Sequence edits to a minibinder against an Erysipelothrix antibiotic biosynthesis monooxygenase

The binder covers a surface of the Erysipelothrix antibiotic biosynthesis monooxygenase formed by a lysine-rich helical region, the loop that follows it and the neighboring strands. The target sequence is: MLHKYKEIKRFEVTKDYSQIHMTNFMENSIVKGLPGFESIEMGLNSSNPDYDLVVISFTWESKEAFMNFKKSDAHLQSHKKRTPNPKILKYSATHFEVTDEWSQ

The starting design is a helical minibinder of 72 residues: MIEDLDIDKVTAEEFLKYIVELIEEGEDEETIMRNYFIYIDVVDSDQLEEFGAKLNPEDADYLRYLFQIAIQ

Predicted complex (target, then binder):
């Protein structure tokens, strides 16, 4: 049984940029319909006075599906055409296999 | 050819050394970008900034540009 694979991206953006960031990210994302892509979620926390926190979570069927996307030409070309954005103050990402889950 | 990094074990320092090696070996821009975009999300961003600041100015400027487009 393959474990699902997740990537979580954390952006700190300038105040009042968060809606633009989320819209732009979704419009630029090419993951919808790719082999093994399952879902994308976006979240916002505006409580910090100095920035908004935008968190973007991807779920993939497997680590292989995740890596096939990262290695794809489409992924390369989508980023190659971007330009620097000073409204993004800080970025981090994490990735992991889902080894257990529970829900009610 | 250049070997793939192990995404489960790669550190920011190892990643930056790998990318700098590609640059210094004269690899084309598309090869450099492809490898950068694959691995940038799997390394710690604070450590990446720390070790990136230790590079010569030309390499640091180029990698800062790559980072800024990769995260979008």
């Amino acid at each position: 049984m393959l474990h699902k694979y997740k990537e979580i991206k954390r952006f700190e953006v300038t105040k009042d940029y968060s809606q633009i960031h989320m819209t732009n990210f979704m419009e630029n994302s090419i993951v919808k319909g790719l082999p093994g892509f399952e879902s994308i979620e976006m979240g916002l926390n505006s409580s910090n006075p100095d920035y908004d926190l935008v968190v973007i979570s991807f779920t993939w069927e497997s680590k292989e599906a995740f890596m096939n996307f990262k290695k794809s030409d489409a992924h390369l070309q989508s980023h190659k055409k971007r330009t620097p954005n000073p409204k993004i103050l800080k970025y981090s990402a994490t990735h992991f296999e889902v080894t257990d889950e529970w829900s009610q | 050819m250049i070997e793939d990094l192990d995404i489960d074990k790669v550190t920011a320092e190892e990643f930056l050394k790998y990318i700098v090696e590609l640059i210094e070996e004269g690899e084309d821009e598309e090869t450099i970008m492809r490898n950068y975009f694959i691995y940038i999300d799997v390394v710690d961003s604070d450590q990446l900034e720390e070790f990136g600041a230790k590079l010569n100015p030309e390499d640091a400027d180029y990698l800062r540009y790559l980072f800024q487009i990769a995260i979008q």

All structures and all shifts in binding described here come from computation, and none has been checked by experiment. Each variant is made from, and compared with, the best design so far, called the parent sequence. Edits are always in the binder.

The edit D to L at position 4 leaves predicted binding about the same. In the parent sequence, this loop aspartate forms a salt bridge with target K71, whereas the leucine has no lasting contact with the target. The bridge therefore appears to contribute little.

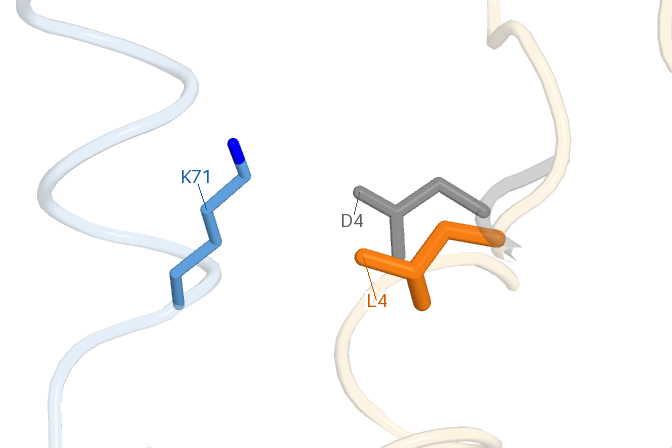
D to L at position 4 beside target K71, with the old side chain in gray, the new one in orange and the target in blue. Dashes in these pictures mark polar contacts in a single prediction; the text counts only contacts that most of the models share.

With E to Q at position 25, the design is about as likely to bind, by the model. Neither side chain at this site in helix 1 engages the target. The bridge from binder D4 to target K71 disappears here too, again without evident cost.

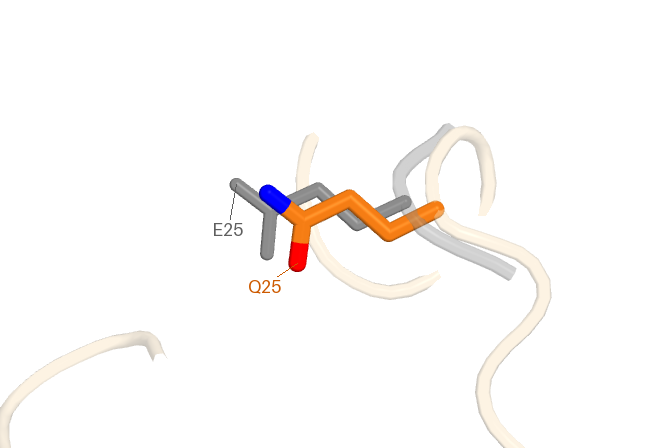
E to Q at position 25, with no target residue near enough to be drawn.

Changing I to Y at position 69 gives a much poorer predicted binder. The isoleucine, in helix 4, lies against target loop residues R82 and T83 and makes a backbone hydrogen bond to target H79. Tyrosine keeps that bond and the R82 contact but touches P84 in place of T83. Among other shifts, binder Y65 loses its own contact with target P84. The long aromatic ring may fit this loop less well than a compact, branched side chain.

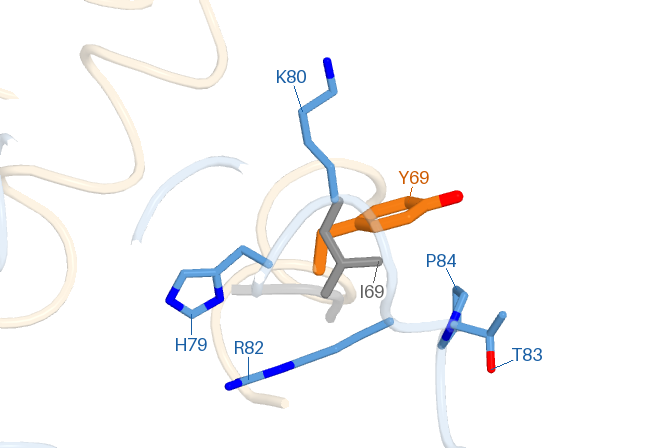
I to Y at position 69, with target H79, K80, R82, T83 and P84.

F to L at position 37 is computed to be unfavorable. From helix 2, the phenylalanine spans target L76, H79 and K80, while leucine reaches only the first two. A new contact between binder M33 and target L76 does not make up the difference. Leucine is also hydrophobic, so the breadth of the ring probably matters.

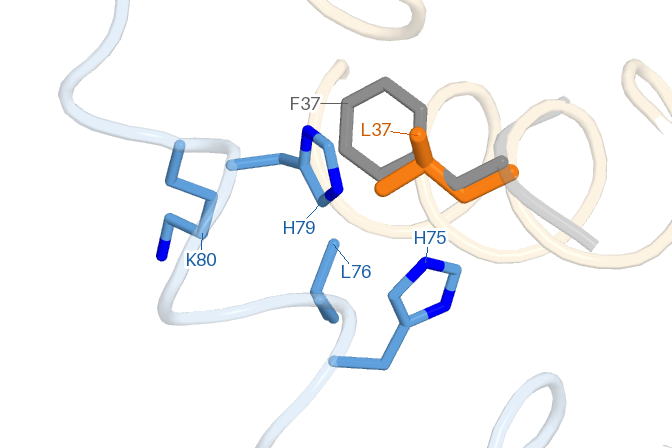
F to L at position 37, with target H75, L76, H79 and K80.

A variant combining R to S at position 34 with V to I at position 42 shows no clear change in predicted binding. Both sites are in helix 2. Serine stays against target L76 but gives up the arginine's salt bridge to target D73. Isoleucine retains the valine's contact with target H95, and adds a backbone hydrogen bond to it and a contact with target M67. A loss and a gain may cancel, or both may be small.

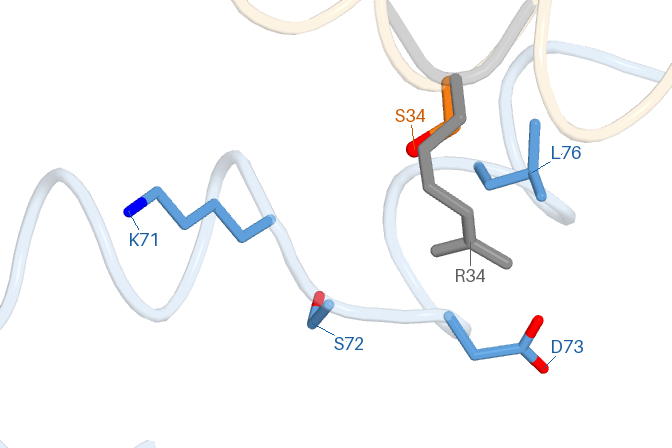
R to S at position 34, with target K71, S72, D73 and L76.

Together, F to Y at position 37 and I to Q at position 69 make the design far less likely to bind, by the model. The tyrosine touches target L76 and H79 but no longer K80. The glutamine keeps the backbone bond to target H79 and gains a hydrogen bond to the backbone of target R82, yet loses the packing against target T83. Both edits make a nonpolar contact residue more polar, which may be costly, but their effects cannot be separated.

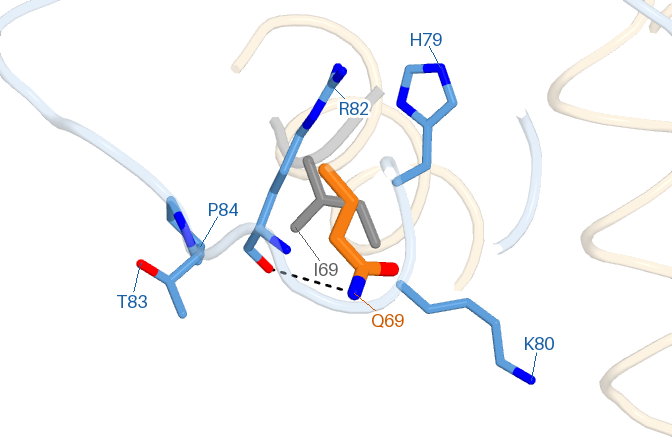
I to Q at position 69, with target H79, K80, R82, T83 and P84.

S to M at position 45 is computed to be roughly neutral. The serine, in helix 3, hydrogen-bonds to the backbone of target Y91 and touches target S92. Methionine rests against both strand residues without the hydrogen bond, so extra nonpolar contact may compensate for the lost polar one.

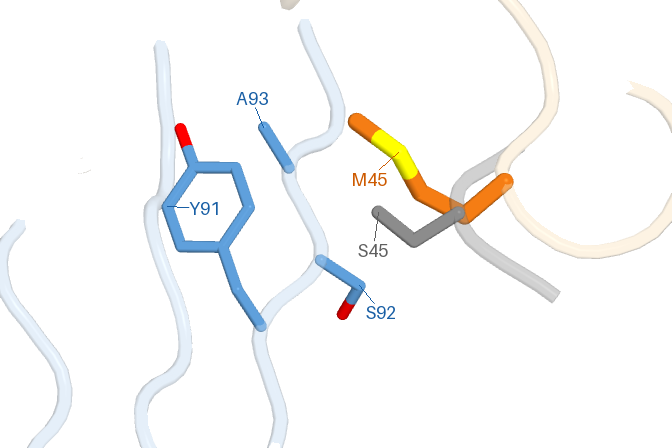
S to M at position 45, with target Y91, S92 and A93.

Pairing E to Q at position 25 with V to S at position 42 yields neither a better nor a poorer predicted binder. Position 25 still has no stable contact, and the serine touches target M67 where valine touched target H95. Elsewhere, binder E3 gains contacts with target K71, while binder D41 loses its hydrogen bond to target Y91 and packs against target K70. The interface seems to absorb these rearrangements.

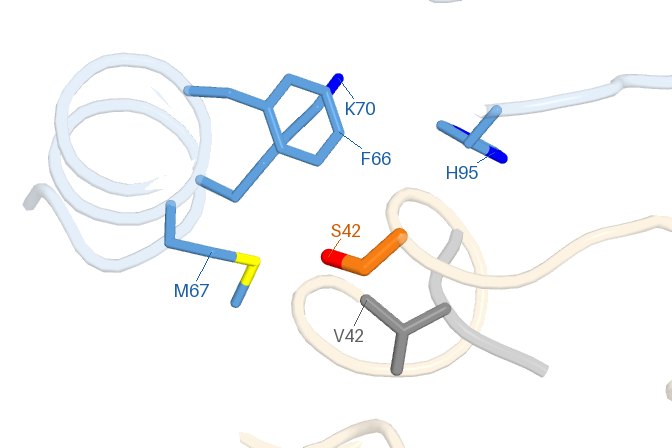
V to S at position 42, with the old binder overlaid on the new pose, beside target F66, M67, K70 and H95.

The combination of D to F at position 41 and Y to V at position 65 is computed to be strongly unfavorable. In the parent sequence, D41 of helix 2 forms salt bridges with target K9 and K70 and a hydrogen bond with target Y91, although it lies near the like charge of target E7. Binder Y65, in helix 4, rests on target P84. The variant cannot be placed reliably on the target, so its contacts are unknown. Removing a carboxylate from between two lysines is a plausible cause, but the edit at position 65 may also contribute.

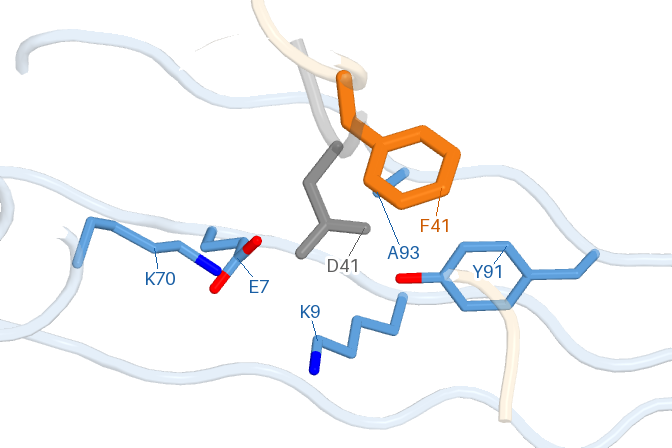
D to F at position 41, with target E7, K9, K70, Y91 and A93.

With Q to I at position 68, the design becomes a far poorer predicted binder. Both side chains touch target P84 from helix 4, but two nearby hydrogen bonds disappear: the backbone bond from binder I69 to target H79, and the bond from binder Q72 to the backbone of target T83. A β-branched residue here may disturb the way the end of the helix sits against the target loop.

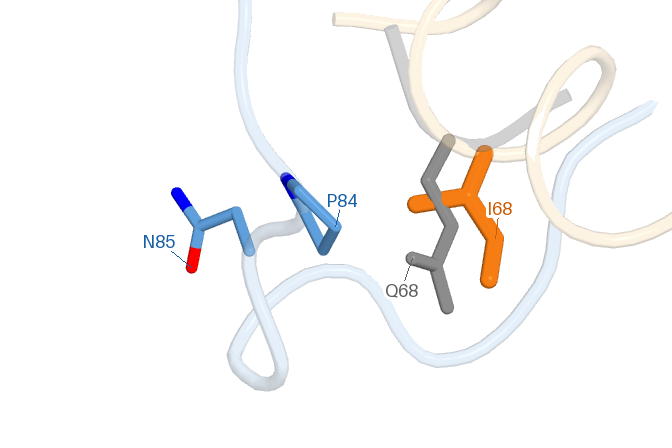
Q to I at position 68, with target P84 and N85.

A variant carrying R to L at position 34 and I to T at position 69 is much less likely to bind, by the model. Leucine contacts target K71 and L76 but cannot replace the salt bridge to target D73. Threonine preserves the backbone bond to target H79 and loses the packing against target R82 and T83. Either edit could be responsible, although tyrosine, glutamine and threonine at position 69 all lose the T83 contact and all accompany large predicted losses.

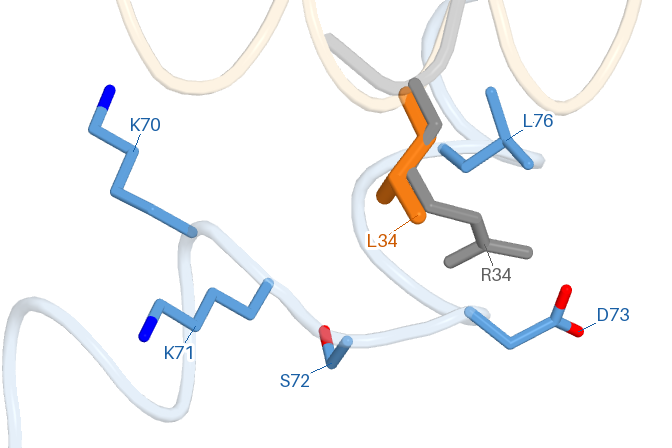
R to L at position 34, with target K70, K71, S72, D73 and L76.

Changing V to A at position 42 gives a better predicted binder, and this variant replaces the starting design as the parent sequence. Alanine touches target H95, as valine does. The new interactions arise in a binder loop, where I7 gains a backbone hydrogen bond to target H95 and D8 a hydrogen bond to target Y5. The smaller side chain may let that loop settle against the target strands, and alanine also favors helices more than valine, isoleucine or serine do. Size alone is an incomplete explanation, since the serine variant shows no gain.

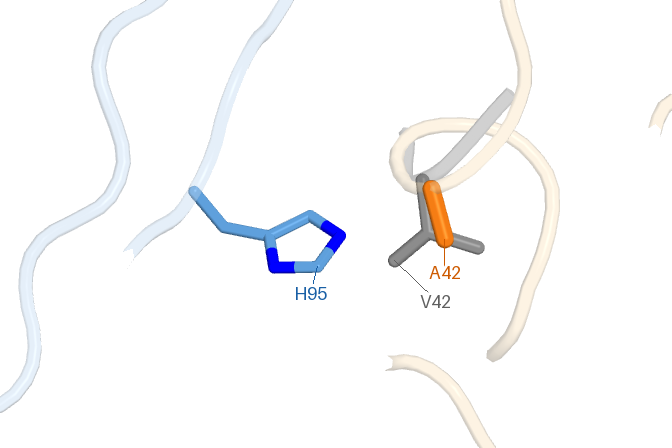
V to A at position 42, with target H95.

On the new parent sequence, E to D at position 30 makes little difference to predicted binding. The shorter acid in helix 2 keeps the salt bridge to target K80, while its packing shifts from K80 to target L76. Either length appears adequate for the charge pair, and the parent sequence stays as it is.

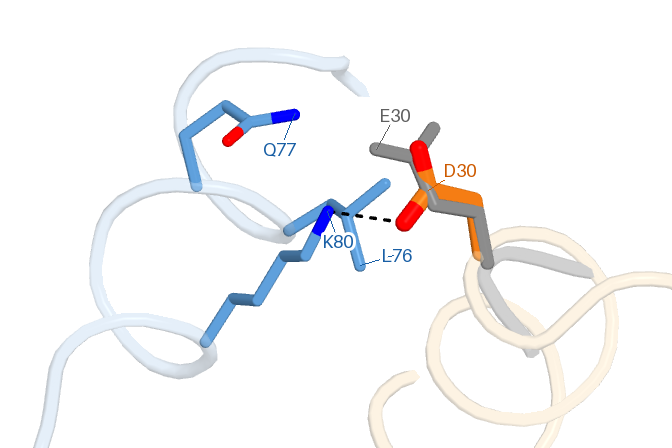
E to D at position 30, with target L76, Q77 and K80.

Y to F at position 36 is computed to be about neutral. This helix 2 residue makes no persistent contact with the target, with or without its hydroxyl group.

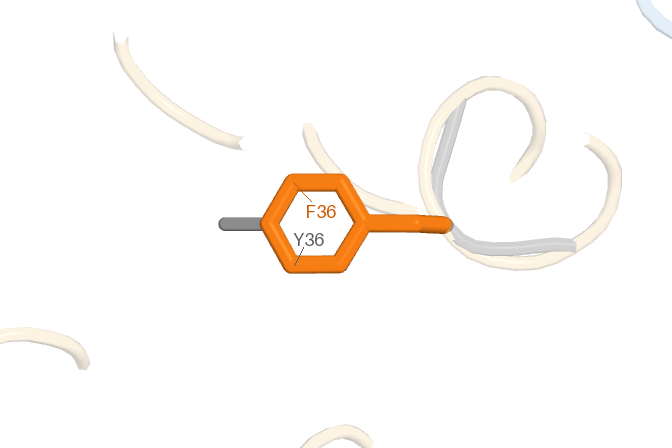
Y to F at position 36, with no target residue close enough to appear.

After the edit R to N at position 34, the design is less likely to bind, by the model. In the parent sequence, arginine forms a salt bridge with target D73, hydrogen-bonds to the backbone of target K71 and lies against target L76. Asparagine keeps the L76 contact but exchanges the other two for a hydrogen bond to target K80. Arginine's reach and charge probably help, although the neutral result for serine, alongside isoleucine at position 42, suggests that their value depends on context.

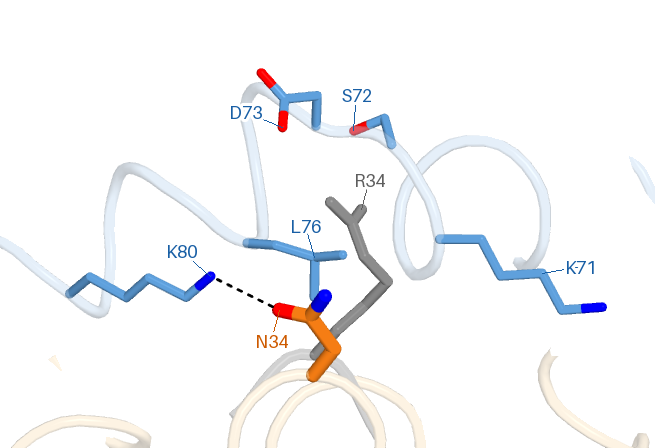
R to N at position 34, with target K71, S72, D73, L76 and K80.

Predicted binding is essentially unchanged by D to K at position 61. Neither residue at this helix 4 site holds a contact with the target, which may explain why even a charge reversal is tolerated.

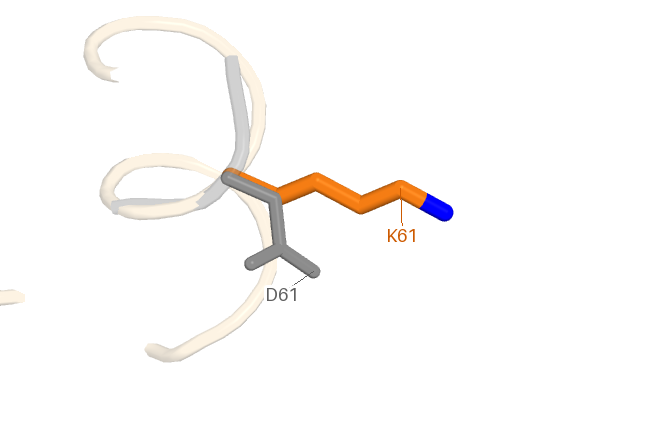
D to K at position 61, with no target residue within drawing range.

Combining E to D at position 30 with I to N at position 40 is computed to be favorable, and both edits are carried forward. The aspartate maintains the salt bridge to target K80. At position 40 in helix 2, where isoleucine has no stable target contact, asparagine forms a hydrogen bond with target K70. Binder F37 gains a backbone hydrogen bond to the same lysine, and binder I38 packs against it. Binder D44 also meets target S92, while binder D41 loses its packing against target Y91. Because the edit at position 30 is neutral alone, the asparagine is the likelier source of the gain, perhaps by helping to gather partners around K70, but a joint effect is not excluded.

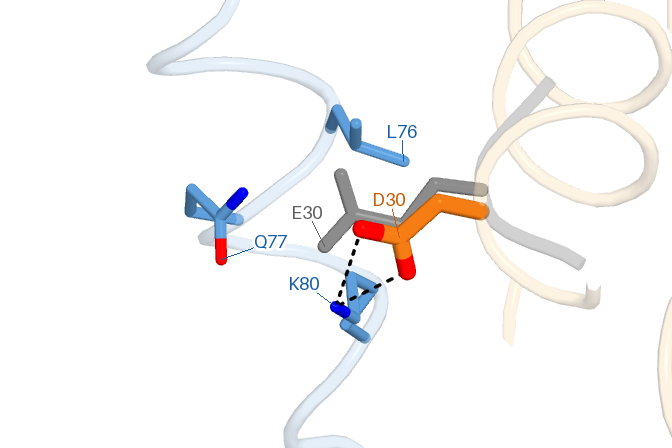
E to D at position 30, shown beside target L76, Q77 and K80.

The best design overall carries E to D at position 30, I to N at position 40 and V to A at position 42. It is a far better predicted binder than the starting design, and its interface is modelled with confidence. Its sequence is: MIEDLDIDKVTAEEFLKYIVELIEEGEDEDTIMRNYFIYNDAVDSDQLEEFGAKLNPEDADYLRYLFQIAIQ

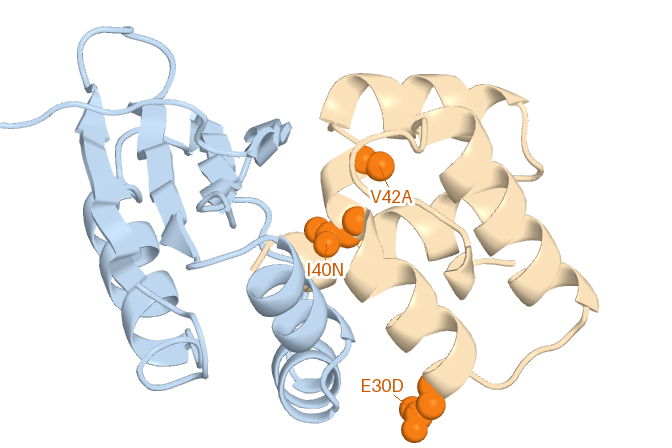
The whole final complex, with the target in pale blue, the binder in pale orange and the side chains that differ from the start as orange spheres.

The predictions favor a binder whose helix 2 meets the target's charged residues with complementary polar groups. These are an acid of either length at position 30 for target K80, arginine at position 34 for target D73, and probably asparagine at position 40 for target K70. Aspartate at position 41, between target K9 and K70, also appears worth keeping, though the evidence comes from a paired edit. On the same helix, phenylalanine is preferred at position 37, against target L76 and H79, and alanine at position 42.

At the end of helix 4, the predictions favor glutamine at position 68 and isoleucine at position 69, which fit the target loop from R82 to P84 with the neighboring hydrogen bonds intact. The clearest things to avoid are isoleucine at position 68 and tyrosine at position 69, followed by leucine at position 37 and asparagine at position 34. Polar replacements at position 69 and an aromatic ring at position 41 are also suspect. Binder positions 4, 25, 36, 45 and 61 accept the replacements tried with little predicted effect.